# Changing a minibinder against a bacterial plasmid stabilization protein

The starting design is an 87-residue helical minibinder that lays its third helix against the target, a bacterial plasmid stabilization protein, with its second helix alongside.

Target: MFQLIFTESYFKKEKTFLKKHNELTDKYKNILKLLELNPNHPSLKLHKLQGKFQDKYAISLTYSYRILLSFAVVENEILLIDIGNHEDVY

Starting design: MTLEERLSADMEAAKAIYEQLEAIYNAEKAEGRLTPAQRALVAERRAQLARIEAFVRRHQSGERKRERMRLLSLVYRAMMDLESMRN

Structure prediction before any mutation:
Amino acid sequence: MFQLIFTESYFKKEKTFLKKHNELTDKYKNILKLLELNPNHPSLKLHKLQGKFQDKYAISLTYSYRILLSFAVVENEILLIDIGNHEDVY
Amino acid sequence: MTLEERLSADMEAAKAIYEQLEAIYNAEKAEGRLTPAQRALVAERRAQLARIEAFVRRHQSGERKRERMRLLSLVYRAMMDLESMRN
């Protein structure tokens, strides 16, 4: 089981995103629960990013929206980095 | 006040914020609504928490930073739960 790490930066982005997309609030909460239980669950479509996002990953919230994250080296922790349209996140 | 005394005091303040947010959440979860005064309080505590995070990031590294950031993360999560309530 993983611990999600929230920061002021991510909290700000999350608030902005959910204000625009309030209909996704329940799905978002469920995606975070699934991420804590099993980041490799097929519905998350976890994938590693390349280039300037070395050692970063993304999961799908919807077809259009992604959550950017990274894994801690020595703990079962997931740092939440960004959320938004795949063009804005990447 | 020493740097470590300041950091320790800031982490105690973060714990107090967490307890305050939990109390508000538990009192209002049946209504699903925060009063304007409660929303203002949450916004003030968010600003305080952001200042604490900035100070931790500026003055700590390694495992001590990680432990402190884990506590702050719990507070942010509690804060998000409150901010998802209606006015």

Helix 3 runs from a target strand (Q3 to I5), past a loop (F6 and T7), to a helix bearing E8, F11 and K15. Helix 2 meets the target around T7, E8 and F11.

All structures and binding outcomes here come from computation rather than laboratory measurement. Each design applies changes to the binder that is the running best and is compared with it.

## Design 1: S73V and M79W

Problem: In helix 3, binder S73 hydrogen-bonds to the backbone of target L4 and F6 and rests against I5 and F6. Binder M79 touches target F11. What do valine and tryptophan do in their places?

Solution: The design ranks lower, with no reliably predicted pose. Valine lacks serine's hydroxyl and tryptophan is bulky, so either could be responsible.

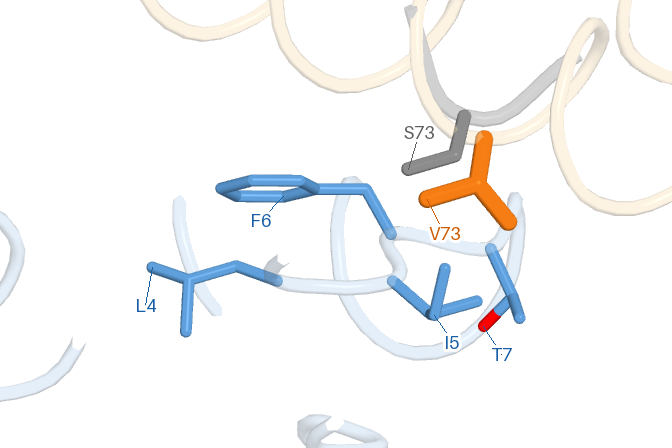
S73V overlaid on the earlier pose near target L4, I5 and F6, with the old side chain gray, the new one orange and target residues blue. In every panel, a dashed line is a polar contact in that particular model; the description keeps to bonds found in a majority of the models.

## Design 2: S73N

Problem: Asparagine can also form hydrogen bonds. Can it replace binder S73 against the backbone of target L4 and F6?

Solution: Computed binding goes down sharply, and the binder's placement becomes uncertain. So close to the target's backbone, serine's small size and exact reach probably matter as much as its polarity.

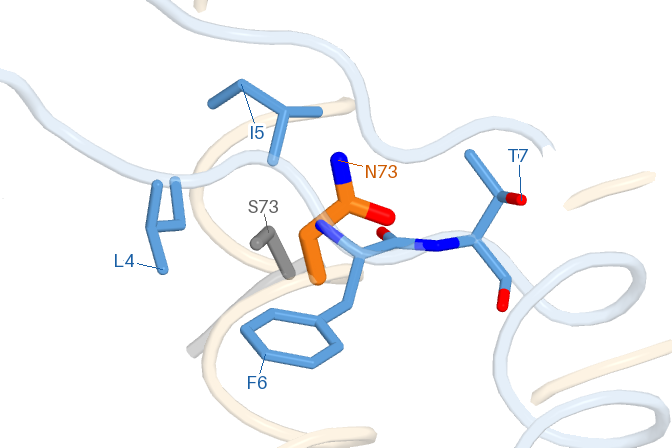
S73N overlaid on the earlier pose, beside target L4, I5 and F6.

## Design 3: R77T

Problem: Binder R77, in helix 3, lies against target F6 and forms a salt bridge with target E36. How does threonine fare there?

Solution: Predicted affinity decreases greatly, and no dependable pose emerges. Arginine can cover an aromatic ring while reaching a carboxylate; short, neutral threonine probably manages neither.

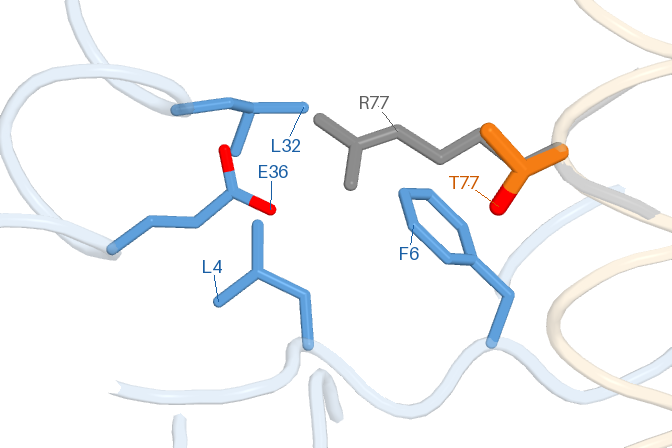
R77T overlaid on the earlier pose, near target F6 and E36.

## Design 4: Y76K and R77F

Problem: Binder Y76, in helix 3, nestles among target F6, T7, E8 and F11, while binder R77 touches target F6 and E36. What if the ring and the positive charge trade places?

Solution: The swap is predicted to impair binding and leaves the pose unresolved. Each group probably needs its own surroundings, though the two effects cannot be separated.

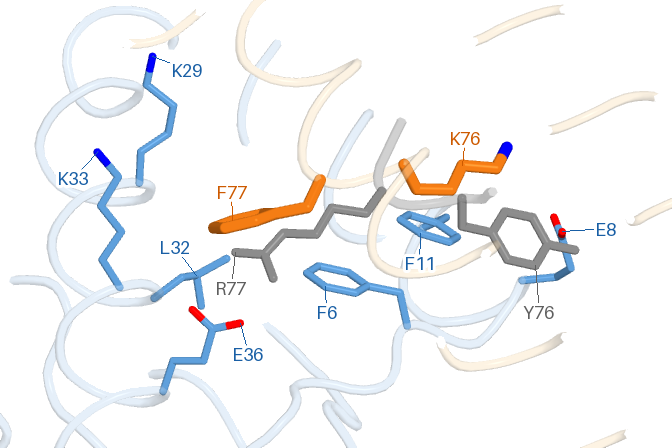
Y76K and R77F with target residues including F6, E8, F11 and E36.

## Design 5: Y76L

Problem: Leucine offers a hydrophobic side chain without a ring. Can it take over binder Y76's contacts with target F6, T7, E8 and F11?

Solution: This design ranks far lower and has no trustworthy pose. Tyrosine's broad, flat ring likely fills the space by the two target phenylalanines in a way leucine cannot.

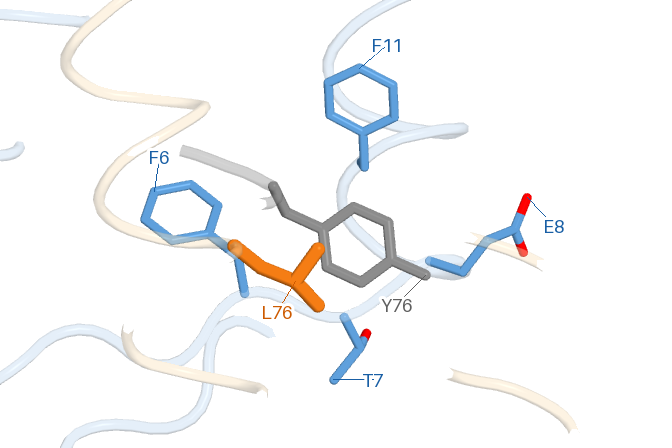
Y76L overlaid on the earlier pose, among target F6, T7, E8 and F11.

## Design 6: R46E and S73M

Problem: Binder R46, in helix 2, pairs with target E8 and touches F11, but also sits near the positive K15. What follows when its charge is reversed and methionine replaces binder S73 at the target's backbone?

Solution: Computed binding drops steeply, without a clear pose. Glutamate may repel target E8, and methionine may crowd the backbone that serine bonded to. Neither change is isolated.

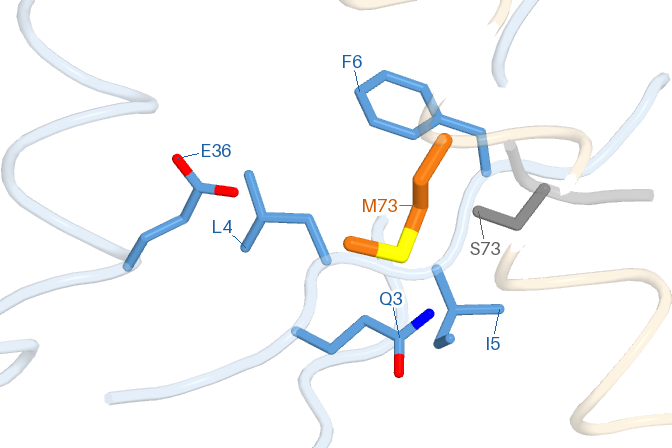
S73M overlaid on the earlier pose, near target L4, I5 and F6.

## Design 7: R66Y and S73M

Problem: Binder R66, in helix 3, only grazes target V74, E75 and E77. What is the effect of tyrosine there, combined with methionine in place of the backbone-bonding S73?

Solution: Predicted affinity decreases, and the pose is uncertain. Losing the serine is a plausible cause, but tyrosine's contribution is unknown.

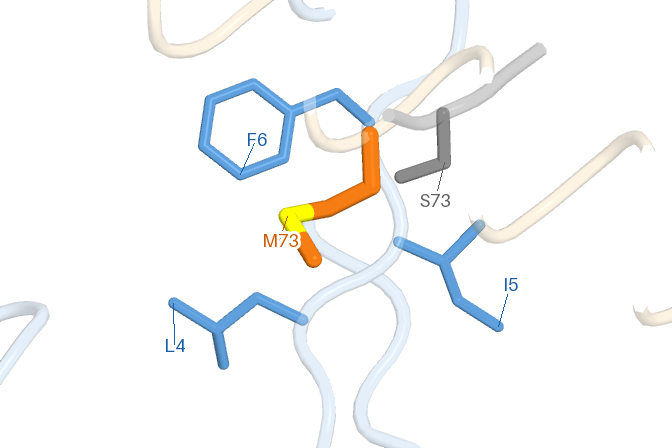
S73M beside target L4, I5 and F6.

## Design 8: R57N

Problem: Binder R57, in helix 2, brushes target T7. Does a shorter, neutral asparagine make a difference?

Solution: Computed binding is essentially unchanged, and the starting design remains the running best. N57 makes no lasting contact with the target, suggesting that arginine's light touch contributes little in this pose.

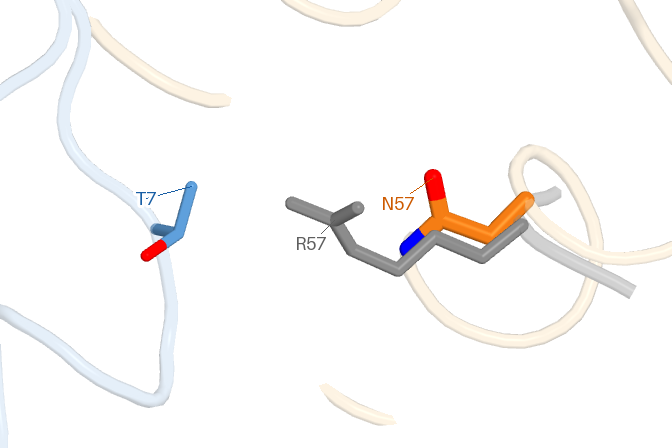
R57N near target T7.

## Design 9: M80Q and S84D

Problem: Toward the end of helix 3, binder M80 lies against target F11, E14 and Y28, and binder S84 hydrogen-bonds to target K29. How do glutamine and aspartate compare?

Solution: The pair is predicted to impair binding severely, and no firm pose is found. Aspartate could in principle pair with the lysine, while polar glutamine may suit the aromatic patch poorly, but their separate effects are untested.

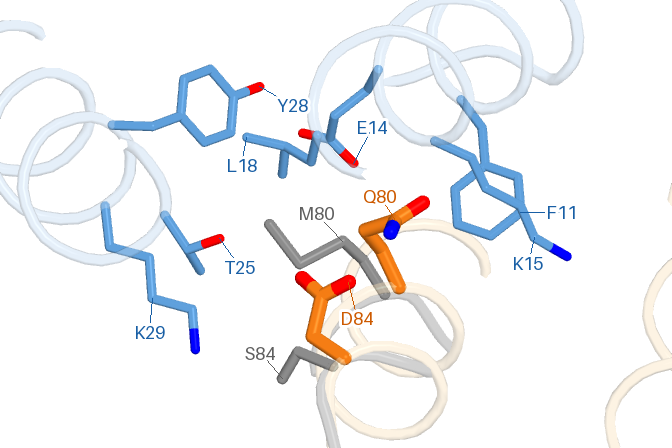
M80Q and S84D overlaid on the earlier pose, near target F11, E14, Y28 and K29.

## Design 10: E53A and R77Q

Problem: Binder E53, in helix 2, contacts target T7 and E8 and hydrogen-bonds to the E8 backbone. Binder R77 spans target F6 and E36. What do alanine and glutamine do here?

Solution: The design ranks much lower, and its placement is unreliable. Alanine's side chain cannot make the hydrogen bond, nor glutamine's the salt bridge, so both losses may count.

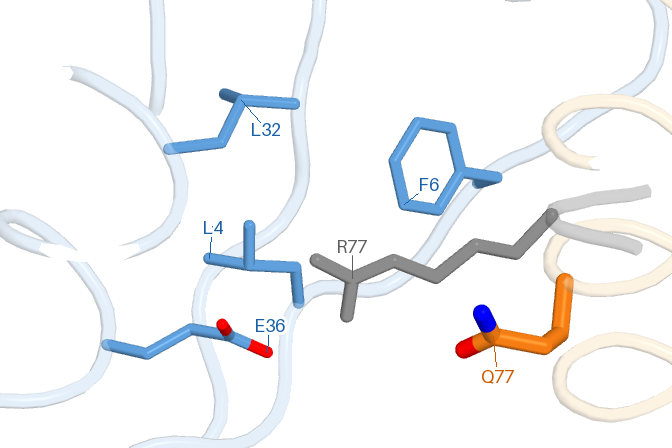
R77Q overlaid on the earlier pose, near target F6 and E36.

## Design 11: R77I

Problem: Binder R77 has a greasy neighbor in target F6 and a charged one in target E36. Is hydrophobic isoleucine a match for this spot?

Solution: Predicted affinity decreases markedly, with the pose left in doubt. As with threonine, the result suggests a need for arginine's length and charge.

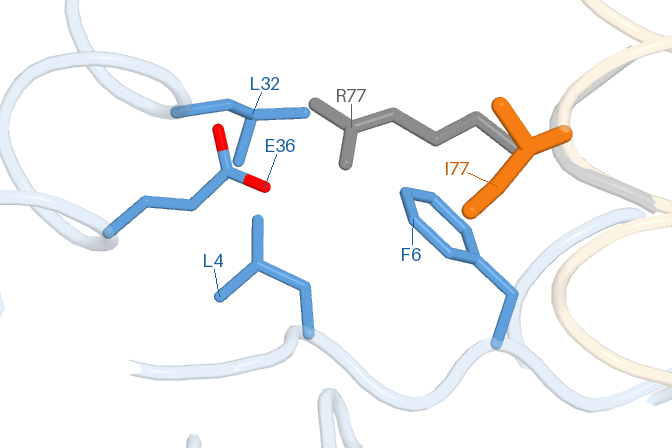
R77I overlaid on the earlier pose, near target F6, L32 and E36.

## Design 12: R46G and R77S

Problem: Binder R46 and R77 form salt bridges with target E8 and E36, respectively. What happens when they become glycine and serine?

Solution: Computed binding goes far down, and no convincing pose remains. Neither replacement can form a salt bridge, and glycine may also loosen helix 2. Since other changes at 77 are costly alone, this says little about R46.

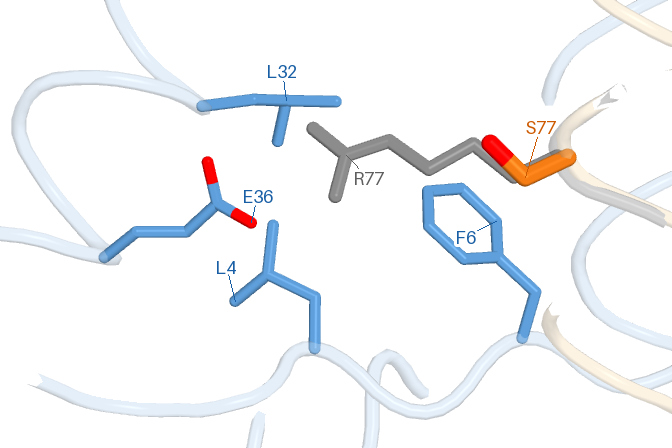
R77S overlaid on the earlier pose, near target F6 and E36.

## Design 13: R66M

Problem: Binder R66 makes only glancing contact with target V74, E75 and E77. What does uncharged, flexible methionine do on its own?

Solution: R66M is predicted to improve binding greatly, and this design becomes the running best. M66 merely skims target E77, so its own contacts do not explain the gain.

Elsewhere, binder E22 gains a salt bridge with target K33. Binder A50 leaves target E8, and binder R46 moves away from target F11 and the like-charged K15. A small resettling of the binder may be what helps.

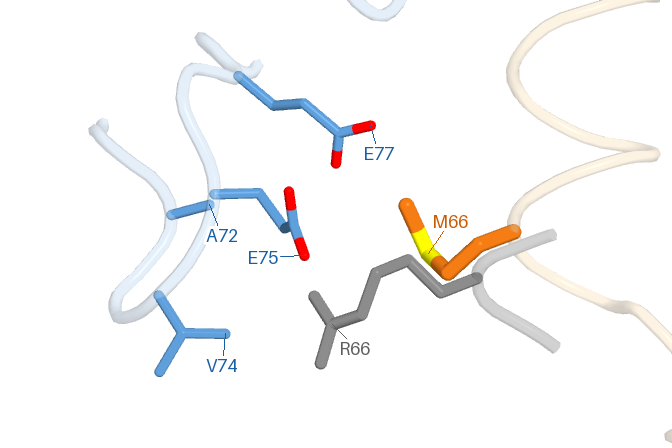
R66M near target V74, E75 and E77.

## Design 14: E22D and S73F

Problem: In the running best, binder E22 in helix 1 pairs with target K29 and K33. Binder S73 touches target I5 and F6 and bonds to the F6 backbone. How do aspartate and phenylalanine fare?

Solution: The design ranks far lower. D22 keeps the salt bridges, while F73 leans on target L4 and F6 without the backbone hydrogen bond. That makes position 73 the likelier cause, though it is not isolated.

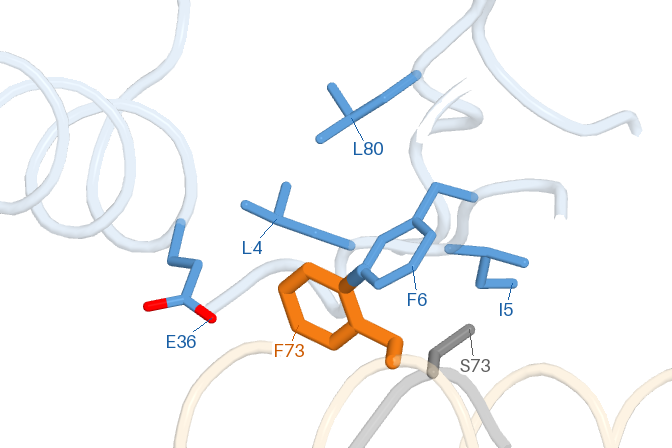
S73F among target L4, I5, F6 and E36.

## Design 15: M69R and D81N

Problem: In helix 3, binder M69 lightly touches target I5, and binder D81 forms a salt bridge with target K29. What comes of adding a positive charge at 69 and removing a negative one at 81?

Solution: Predicted affinity increases, and both changes join R66M in the running best. R69 forms a salt bridge with target E77, and N81 holds target K29 through a hydrogen bond. Binder Y25 also gains contact with target T25, binder M80 with target K15, and binder S73 bonds to the target's L4 backbone again. The new charge pair is an appealing explanation, but the credit cannot be divided.

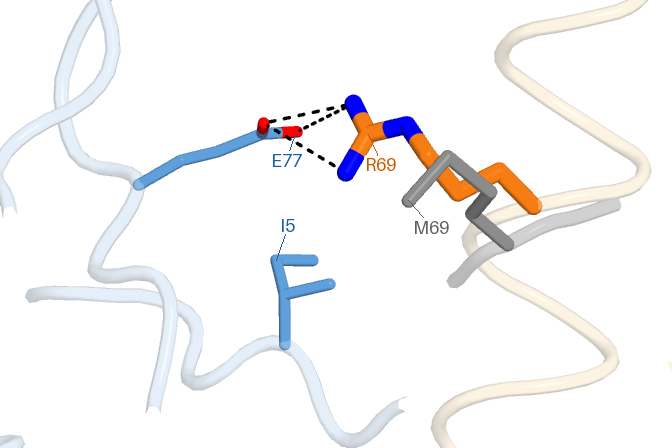
M69R near target I5 and E77.

## Design 16: R69H and Y76S

Problem: Binder R69 now pairs with target E77, and binder Y76 sits among target F6, T7, E8 and F11. What do histidine and serine make of these sites?

Solution: Computed binding falls a long way, and the binder shifts. H69 gives up the salt bridge and lies against target I5, F6 and T7. S76 touches target F6 and F11 and hydrogen-bonds to E14. Binder Y25 and K29 lose their packing against target D26. The new contacts apparently cannot make up for the missing ring and charge.

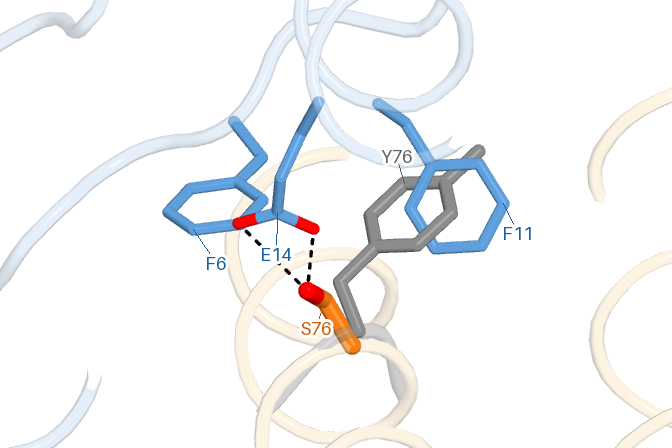
Y76S near target F6, F11 and E14, with the old binder overlaid on the new pose.

## Design 17: R57A and R77A

Problem: In the running best, binder R57 has a salt bridge with target E8, while binder R77 still meets target F6 and E36. What if both become alanine?

Solution: This is predicted to impair binding heavily, and the pose cannot be trusted. Trimming R77 could be enough to explain it, leaving the value of R57 unsettled.

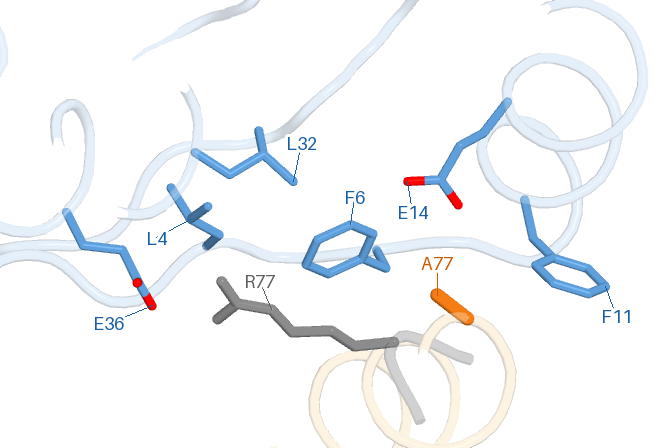
R77A overlaid on the earlier pose, near target F6 and E36.

## Design 18: Y18W and R69A

Problem: Binder Y18, in helix 1, has no consistent target contact, whereas binder R69 pairs with target E77. How does the design do with tryptophan and alanine?

Solution: It ranks much lower, with no well-defined pose. Alanine cannot pair with target E77, although the larger ring at 18 might also disturb the binder's own fold.

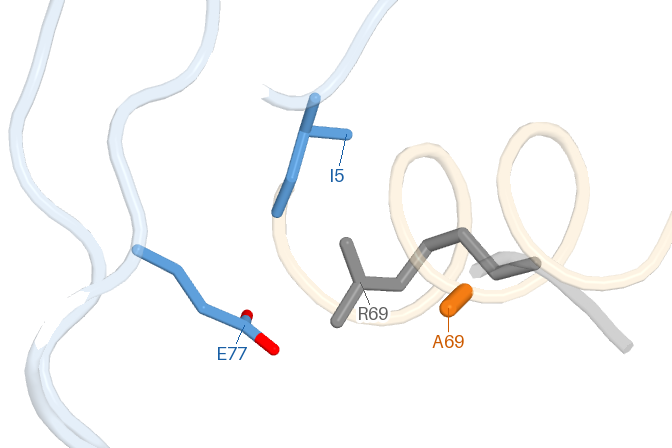
R69A near target I5 and E77.

## Design 19: R57K and M66R

Problem: Binder R57 pairs with target E8, and binder M66 now makes no persistent target contact. What happens with lysine at 57 and the original arginine at 66?

Solution: Computed binding goes up, and both changes are kept. K57 preserves the bridge to target E8. R66 now lies against target E75 and forms salt bridges with E75 and E77, and binder R70 gains a hydrogen bond to target Q3.

Arginine only grazed these residues at the start, so its value seems to depend on the surrounding changes. Its share of this gain cannot be separated from lysine's.

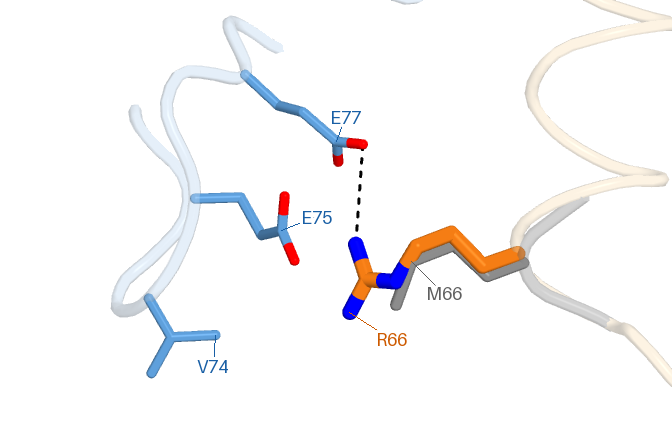
M66R near target V74, E75 and E77.

## What the target wants

Design 19 is the overall best. It ranks far higher than the start, has a confidently predicted interface, and carries the net changes R57K, M69R and D81N.

Final design: MTLEERLSADMEAAKAIYEQLEAIYNAEKAEGRLTPAQRALVAERRAQLARIEAFVKRHQSGERKRERRRLLSLVYRAMMNLESMRN

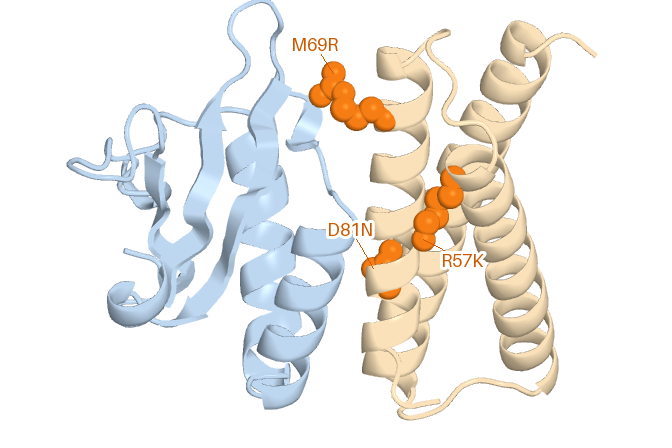
The final complex, with the target pale blue, the binder pale orange and side chains that differ from the start as orange spheres.

The predictions favor three anchors on binder helix 3, each supported by a single change: a small serine at 73 to bond with the backbone of target L4 and F6, an aromatic tyrosine at 76 beside target F11, and a long, positive arginine at 77 reaching over target F6 to E36. Binder M79 and M80 add hydrophobic cover for target F11, though neither is tested alone.

Around this core, the predictions favor complementary charges, on less direct evidence. Binder R66, R69 and R70 face the acidic target E75 and E77, with the benefit of R66 depending on context. Binder K57 meets target E8, and binder E83 meets target K15. From helix 1, binder E22 pairs with target K29 and K33, while binder Y25 and K29 hold target D26.

The changes to avoid, by these predictions, are larger side chains at 73, loss of the ring at 76, and short or uncharged residues at 77. Giving up arginine at 69 also looks risky, though that is only tried alongside other changes.